# Reshaping a nanobody against Maritalea O-GlcNAcase

The starting design is a nanobody that sits against a largely helical surface of protein O-GlcNAcase from Maritalea. Nothing here has been measured: the structures are computed, and every binding outcome is inferred from them.

Target (possibly one domain of the protein): MTNAARNGSDMKVRQAHPSDEAAISYICVCTADGGGDARSLYSRLDLPGLIWAVPYLHFNPAHCFVLERDNSVVGYIVTAADTRAYEQWQHARWWPQVNEGLRDFTPETEADQNFLDALAQNQQPAPDYADQYPAHLHINLLPEAQGGGFGQKLMHAALDQLRADGVSGIHLGVNRNNVRAIGFYKAMGFEQVADEGAPIFARAL

Starting nanobody: QVQLVESGGALVQPGGSLRLSCAASGFTVKDYWMRWYRQAPGKEREWVAGMSVLSPITSYEDSVKGRFTISRDDARNTVYLQMNSLKPEDTAVYYCNVYIERDYWGQGTQVTVSS

Modelled complex:
């Protein structure tokens, strides 16, 4: 048994709540360097979460789940059940607030500039695979929570909820260098269906 | 060392207004998500409001939406909670919170709304 499995005896998966936004944003930056800690790379720690984590919680917390250890959130899965509806919401409600908040932001690091490039890219419509696989997800766990099967528990919770809601398919993007994550997604029944600057994995629900 | 000190709690009449302050030290408030919680006697602590690093992104518990506003003053390293149209059920100790890998809490400030 790993240390994570022993510590995991007091861990639980629950539906996310709006109050989880701070922890979700923090975990996002702690895992944003190809699965590794990016806190030293960004001039502001909330930047990755603005694209890849927090807006899902604002869109619909019922499709988001967190992993708790002793009342501390140590992992999450965030999903959008309908990528096109999520994009419409982002344009109406999310991106205007982010753009206003960043009006005077000046990138100080390479990661800051990469974030700005990603921000522009993520304001474009998802390619046609989002029509065949309407939902999408992001999943991240702090290192102390990894290795005990809790990523699988988070994934199952999200997939079960989406299936109960009648969602037909789900996709995700992954850094091609994140071999562990790719192996995890394959084990969870995903297969690569595209490469749009990064591998896109998907599965039916 | 992260420290949070709340102030501004008072006794007010229903329908009244109050502004709470949270003075922070050991970190810069504009760099982290700041939140307010409250705890009524005999109840668990509940989340009230949260504020993104990037203003104006904020979030509120349903029962306070439209009545409470979270804000910050970066020059004073201070977070505020403006509470309007106060109701007896808003009576609680109010806590400021920041998450930096873990939750950090202040000592709290008492708000009492007497009917």

Numbering is sequential along each chain, with no antibody scheme. In CDR1, Tyr32 touches target Leu45, Trp33 covers target Glu21, Ala22 and Ser25, and Arg35 hydrogen-bonds to the backbone of target Ser19. Framework Trp47 rests against target His17, Pro18 and Ser19. CDR2 spans the surface from target Glu21 and Asp46 to Trp94 and Leu102, while CDR3 meets target Tyr26.

Each mutant is made from, and compared with, the template: the best design so far.

## 1. Positions 30 and 99

Q: What do Lys30→Tyr in CDR1 and Tyr99→Arg in CDR3 do?

A: The mutant is predicted to bind much more weakly and is discarded. Lys30 has no lasting target contact, whereas Tyr99 lies against target Ala22, Ala23 and Tyr26 and hydrogen-bonds to the Val73 backbone. The mutant cannot be placed reliably, plausibly because charged arginine suits this nonpolar patch poorly.

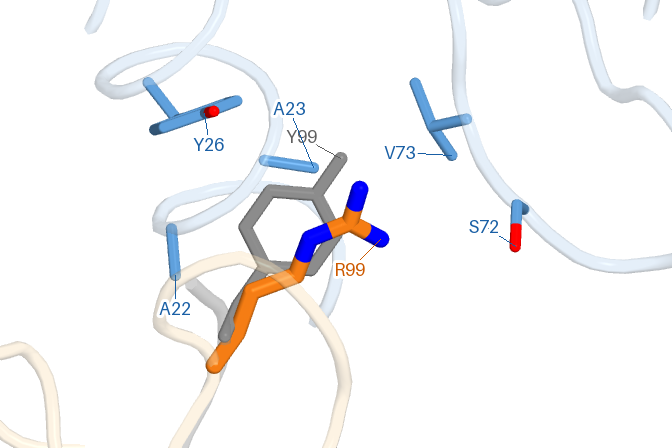
Tyr99→Arg near target Ala22, Ala23, Tyr26 and Val73, with the old side chain gray, the new one orange and target residues blue. In every panel, a dashed line is a polar contact in that particular model; the discussion ignores those that don't recur across predictions.

## 2. Positions 54 and 99

Q: How does Leu54→Ile in CDR2 fare with Tyr99→Phe?

A: Much tighter binding is predicted, and this becomes the template. Ile54 keeps leucine's contacts with target Leu50, Gly101 and Leu102 and adds Val98. Phe99 gives up the hydrogen bond but retains target Ala22, Ala23 and Tyr26. Binder Trp33 also reaches target Asp46, and binder Ser52 hydrogen-bonds to target Glu21. Nonpolar side chains appear to suit both patches, though neither replacement is tested alone.

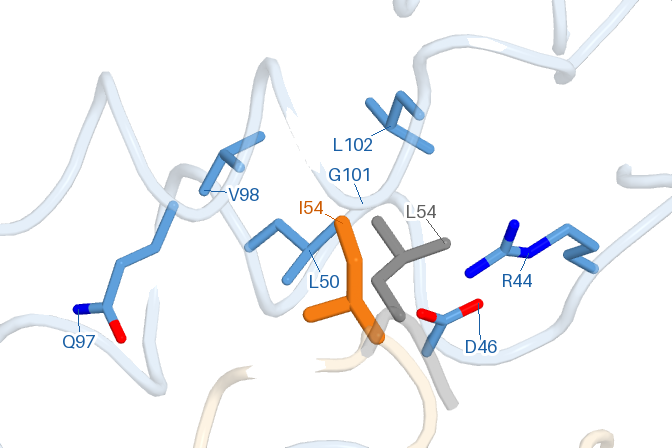
Leu54→Ile among target Leu50, Val98, Gly101 and Leu102.

## 3. Positions 54 and 99

Q: What follows from Ile54→Tyr and Phe99→Tyr?

A: Predicted binding is far weaker, so the template stays. Both template residues cover nonpolar patches, and the mutant finds no dependable placement. Since the starting design accommodates Tyr99, the likelier problem is a bulky ring at 54, between target Leu50 and Leu102.

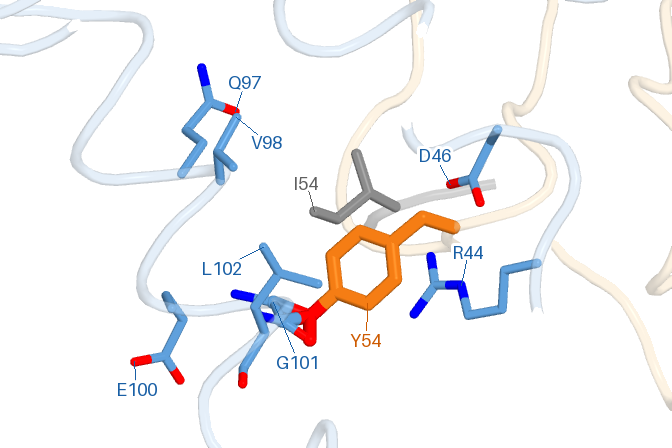
Ile54→Tyr near target Val98, Gly101 and Leu102.

## 4. Positions 35 and 100

Q: What is the effect of Arg35→Asn in CDR1 and Ile100→Tyr in CDR3?

A: Predicted binding is about unchanged, and the template is kept. Shorter Asn35 loses the hydrogen bond to the target Ser19 backbone, and Tyr100 loses isoleucine's faint contact with target Tyr26. Binder Trp33 gains a hydrogen bond to target Glu21. Either the lost contacts matter little or this gain offsets them.

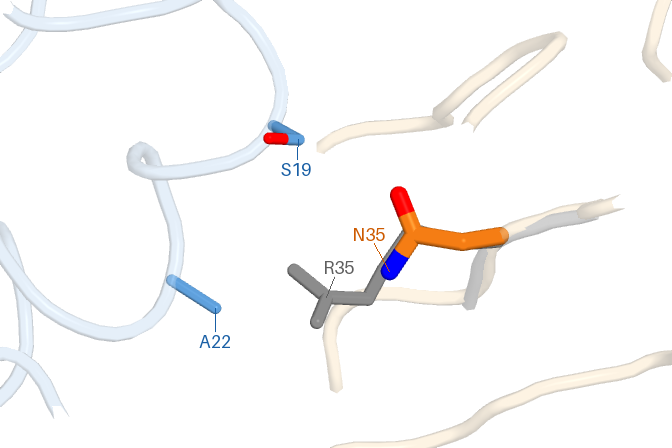
Arg35→Asn near target Ser19 and Ala22.

## 5. Positions 53 and 59

Q: How do Val53→Gln and Ser59→Lys, both in CDR2, compare with the template?

A: This mutant is predicted to bind far more weakly and is dropped. Gln53 meets target Asp46 as valine does. Ser59 only grazes target Glu21 and His58, while longer Lys59 rests against His58 without forming a salt bridge to Glu21. These contacts do not explain so large a loss.

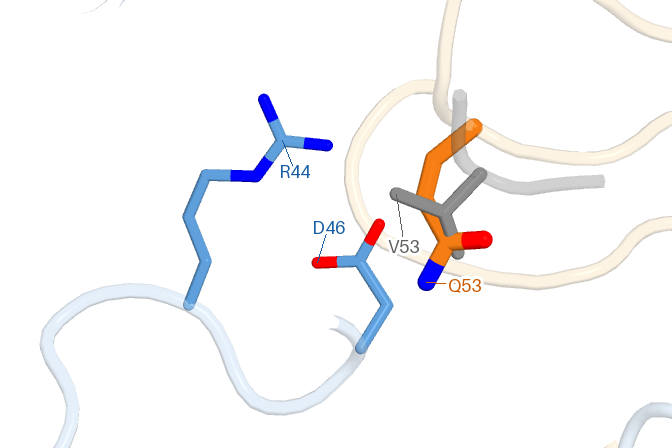
Val53→Gln near target Arg44 and Asp46.

## 6. Positions 99 and 100

Q: What happens in CDR3 with Phe99→Thr and Ile100→Leu?

A: The prediction is much weaker binding, and neither replacement is kept. No trustworthy arrangement emerges. Ile100 only brushes target Tyr26, so the probable cause is that small, polar threonine cannot cover target Ala22, Ala23 and Tyr26 as a ring does.

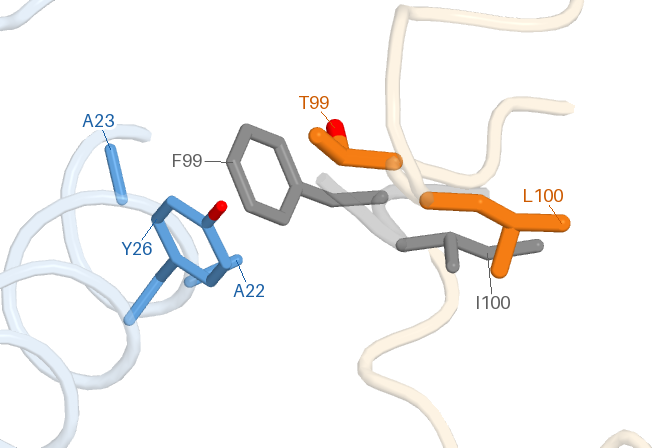
Phe99→Thr and Ile100→Leu, laid onto the template's pose, beside target Ala22, Ala23 and Tyr26.

## 7. Positions 57 and 100

Q: What comes of Ile57→Leu in CDR2 with Ile100→Met?

A: The mutant is predicted to bind more weakly, so the template stands. Leu57 still meets target Trp94 and Gln97, and Met100 still skims target Tyr26. However, binder Ile54 loses target Val98. The different branching at 57 may shift CDR2, although Met100 could also contribute.

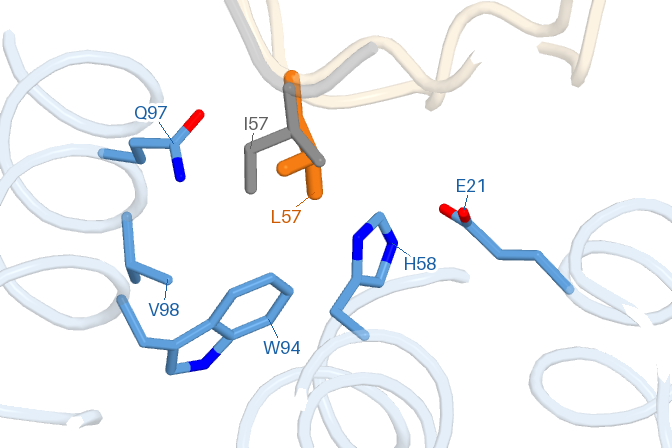
Ile57→Leu near target Trp94, Gln97 and Val98.

## 8. Positions 35 and 99

Q: How does the design respond to Arg35→Tyr and Phe99→Tyr?

A: It is predicted to bind much more weakly, and both are set aside. The template's contacts with target Ser19 and the Tyr26 patch give way to an uncertain placement. Mutant 4 tolerates losing Arg35, so crowding by Tyr35, a cost from Tyr99, or both seem likelier than the missing hydrogen bond.

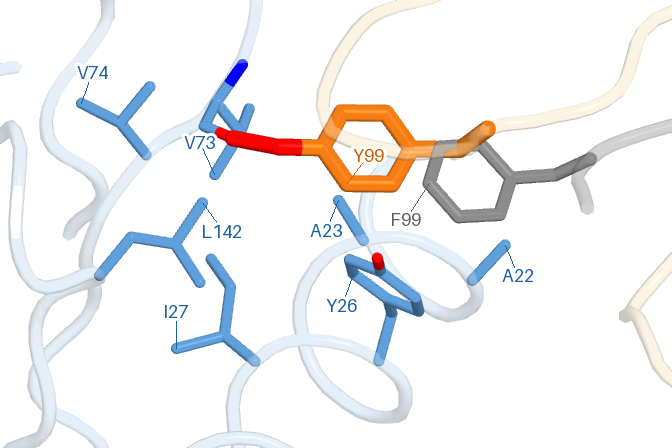
Phe99→Tyr near target Ala22, Ala23, Tyr26 and Val73.

## 9. Positions 52 and 54

Q: What do Ser52→Tyr and Ile54→Val do in CDR2?

A: Far weaker binding is expected, leaving the template in place. Tyr52 leans against target Glu21 and Val54 but loses serine's hydrogen bond to Glu21. The binder's own Val54, a carbon shorter than isoleucine, keeps target Leu50 and Gly101 but misses Val98 and Leu102. Either loss could matter.

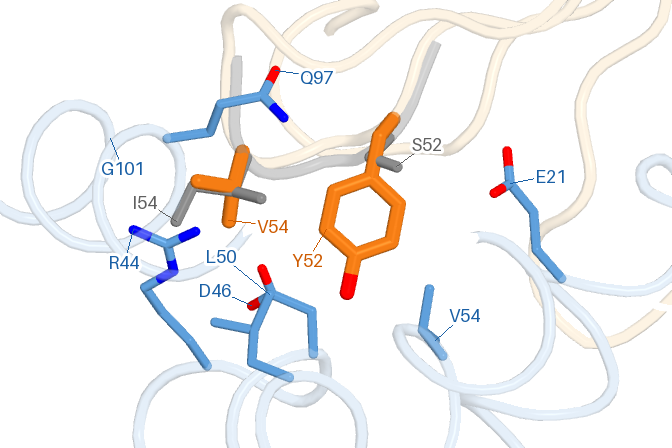
Ile54→Val and Ser52→Tyr near target Glu21, Leu50, Val54 and Gly101.

## 10. Positions 54 and 55

Q: What is the result of Ile54→Trp and Ser55→Arg in CDR2?

A: The mutant is predicted to bind far more weakly and goes no further. Ile54 fits among target Leu50, Val98, Gly101 and Leu102, while Ser55 lightly touches target Gln97, Glu100 and Gly101. The mutant has no reliable placement. Arginine could in principle pair with Glu100, but these larger side chains may not fit.

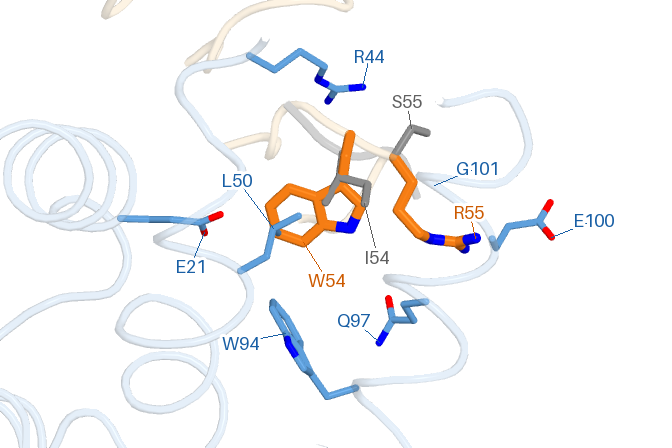
Ile54→Trp and Ser55→Arg near target Leu50, Gln97, Glu100 and Gly101.

## 11. Positions 54 and 59

Q: Where do Ile54→His and Ser59→Met leave the design?

A: Predicted binding is weaker, and the template remains. His54 abandons the nonpolar patch for target Arg44, while Met59 lies against target Pro18 and His58. Binder Trp33 gains a hydrogen bond to target Glu21, and binder Glu101 a salt bridge with target Arg39. These gains apparently cannot make up for the vacated patch.

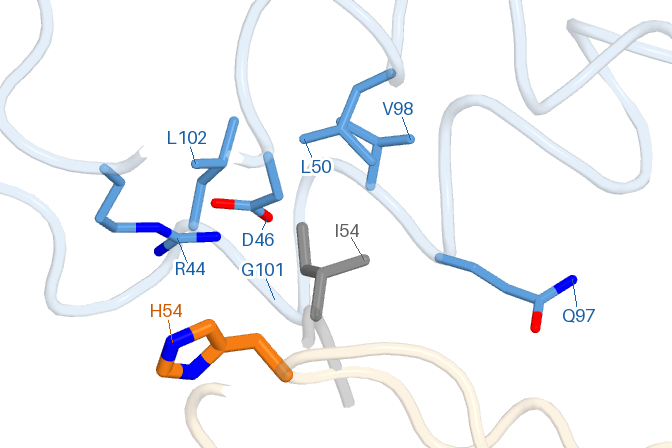
Ile54→His near target Arg44, Leu50, Val98 and Leu102.

## 12. Positions 55 and 99

Q: How do Ser55→Asn and Phe99→Ala fare?

A: Much weaker binding is predicted, so neither carries forward. The mutant cannot be positioned with confidence. Ser55 makes only light contacts, whereas alanine removes the whole ring that covers target Ala22, Ala23 and Tyr26, making position 99 the stronger suspect.

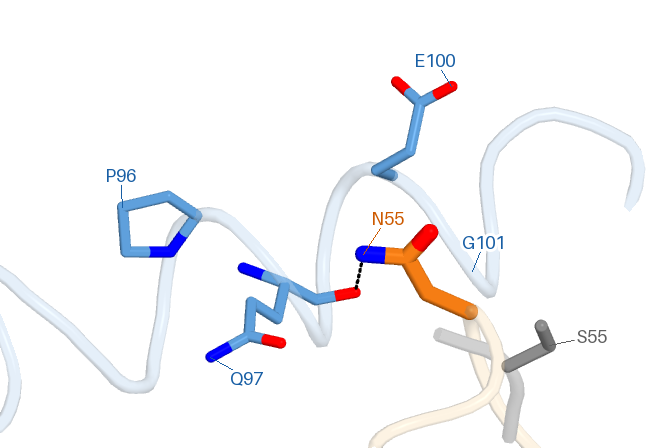
Ser55→Asn near target Gln97, Glu100 and Gly101.

## 13. Positions 54 and 56

Q: What follows from Ile54→Leu and Pro56→Thr in CDR2?

A: This mutant is predicted to bind more tightly and becomes the template. Leu54 keeps isoleucine's partners, including target Val98. Pro56 rests against target Glu100; Thr56 retains that contact, adds target Gln97 and hydrogen-bonds to its backbone. Binder Glu101 also gains a salt bridge with target Arg39. Threonine can donate hydrogen bonds where proline cannot, a plausible advantage, though the replacements are not separated.

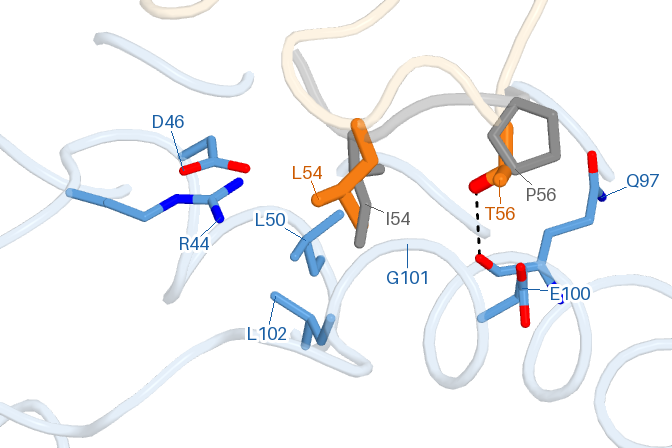
Ile54→Leu and Pro56→Thr near target Leu50, Gln97, Glu100 and Leu102.

## 14. Positions 59 and 99

Q: What do Ser59→Thr and Phe99→Tyr do to this template?

A: The pair is predicted to bind more weakly and is not kept. Thr59 grazes target His58 as serine does. Tyr99 meets the same target residues as phenylalanine, with no hydrogen bond to Val73 this time, and binder Thr56 loses its packing against target Gln97. An unpaired hydroxyl at 99 may be costly, but Thr59 could share responsibility.

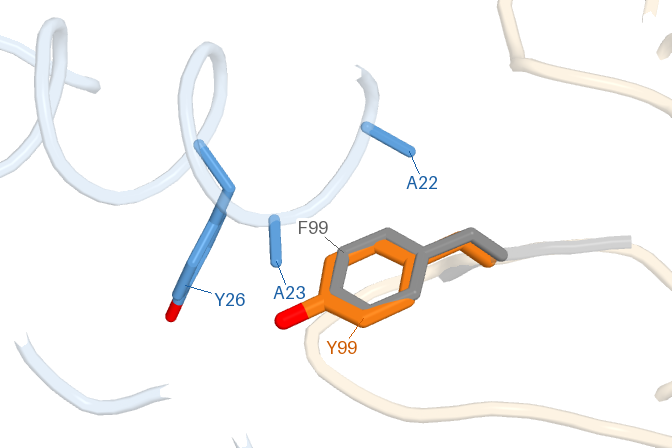
Phe99→Tyr beside target Ala22, Ala23 and Tyr26.

## 15. Positions 56 and 58

Q: What happens with Thr56→Gln and Thr58→Tyr in CDR2?

A: Predicted binding is much weaker, and the template is retained. Gln56 keeps target Glu100 but loses both the packing and the hydrogen bond with Gln97. Tyr58, like threonine, only brushes target His58. Binder Ser52 also loses its hydrogen bond to target Glu21, suggesting a wider disturbance of the loop.

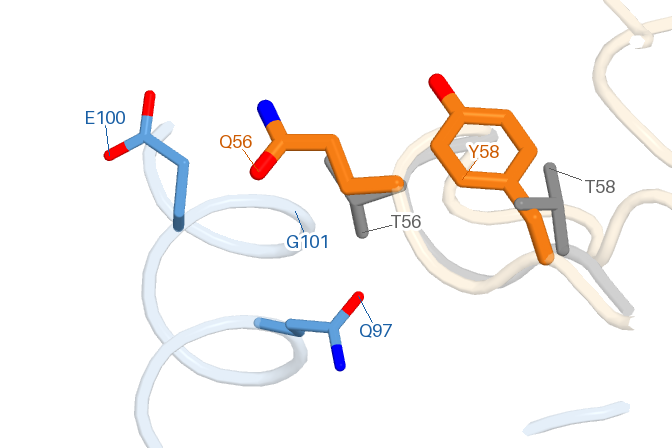
Thr56→Gln and Thr58→Tyr near target Gln97, Glu100 and Gly101.

## The final design and what the target favors

Mutant 13 is the best overall, with a confidently modelled interface and much tighter predicted binding than the start. With leucine restored at 54, it differs from the start only by Pro56→Thr and Tyr99→Phe.

Final nanobody: QVQLVESGGALVQPGGSLRLSCAASGFTVKDYWMRWYRQAPGKEREWVAGMSVLSTITSYEDSVKGRFTISRDDARNTVYLQMNSLKPEDTAVYYCNVFIERDYWGQGTQVTVSS

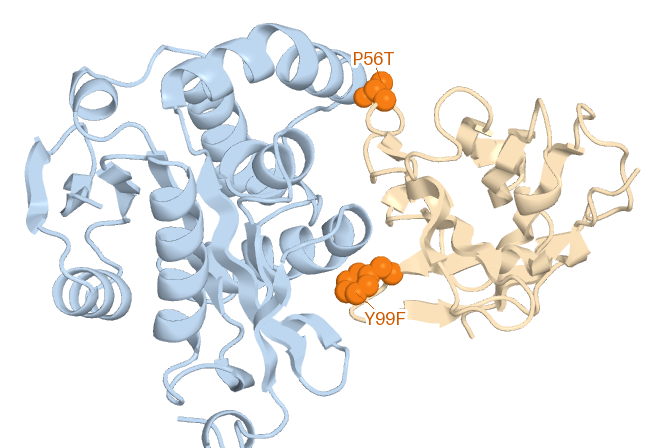
The final complex, with the target pale blue, the binder pale orange and the side chains that differ from the start as orange spheres.

The predictions favor two nonpolar anchors: leucine or isoleucine at binder position 54, against target Leu50, Val98, Gly101 and Leu102, and phenylalanine at 99, against target Ala22, Ala23 and Tyr26. They also favor small hydroxyl side chains nearby, with Ser52 hydrogen-bonding to target Glu21 and Thr56 to the target Gln97 backbone.

Binder Trp33, Trp47, Val53 and Ile57 supply further packing, and binder Glu101 pairs with target Arg39, though Trp33, Trp47 and Glu101 are never varied. Binder Arg35 bonds to target Ser19 but appears replaceable by asparagine.

Because replacements come in pairs, the cautions are inferences. The predictions disfavor aromatic or shorter side chains at 54, small or charged ones at 99, and added bulk at 52, 55, 56, 58 and 59. Even tyrosine at 99 appears less suitable than phenylalanine.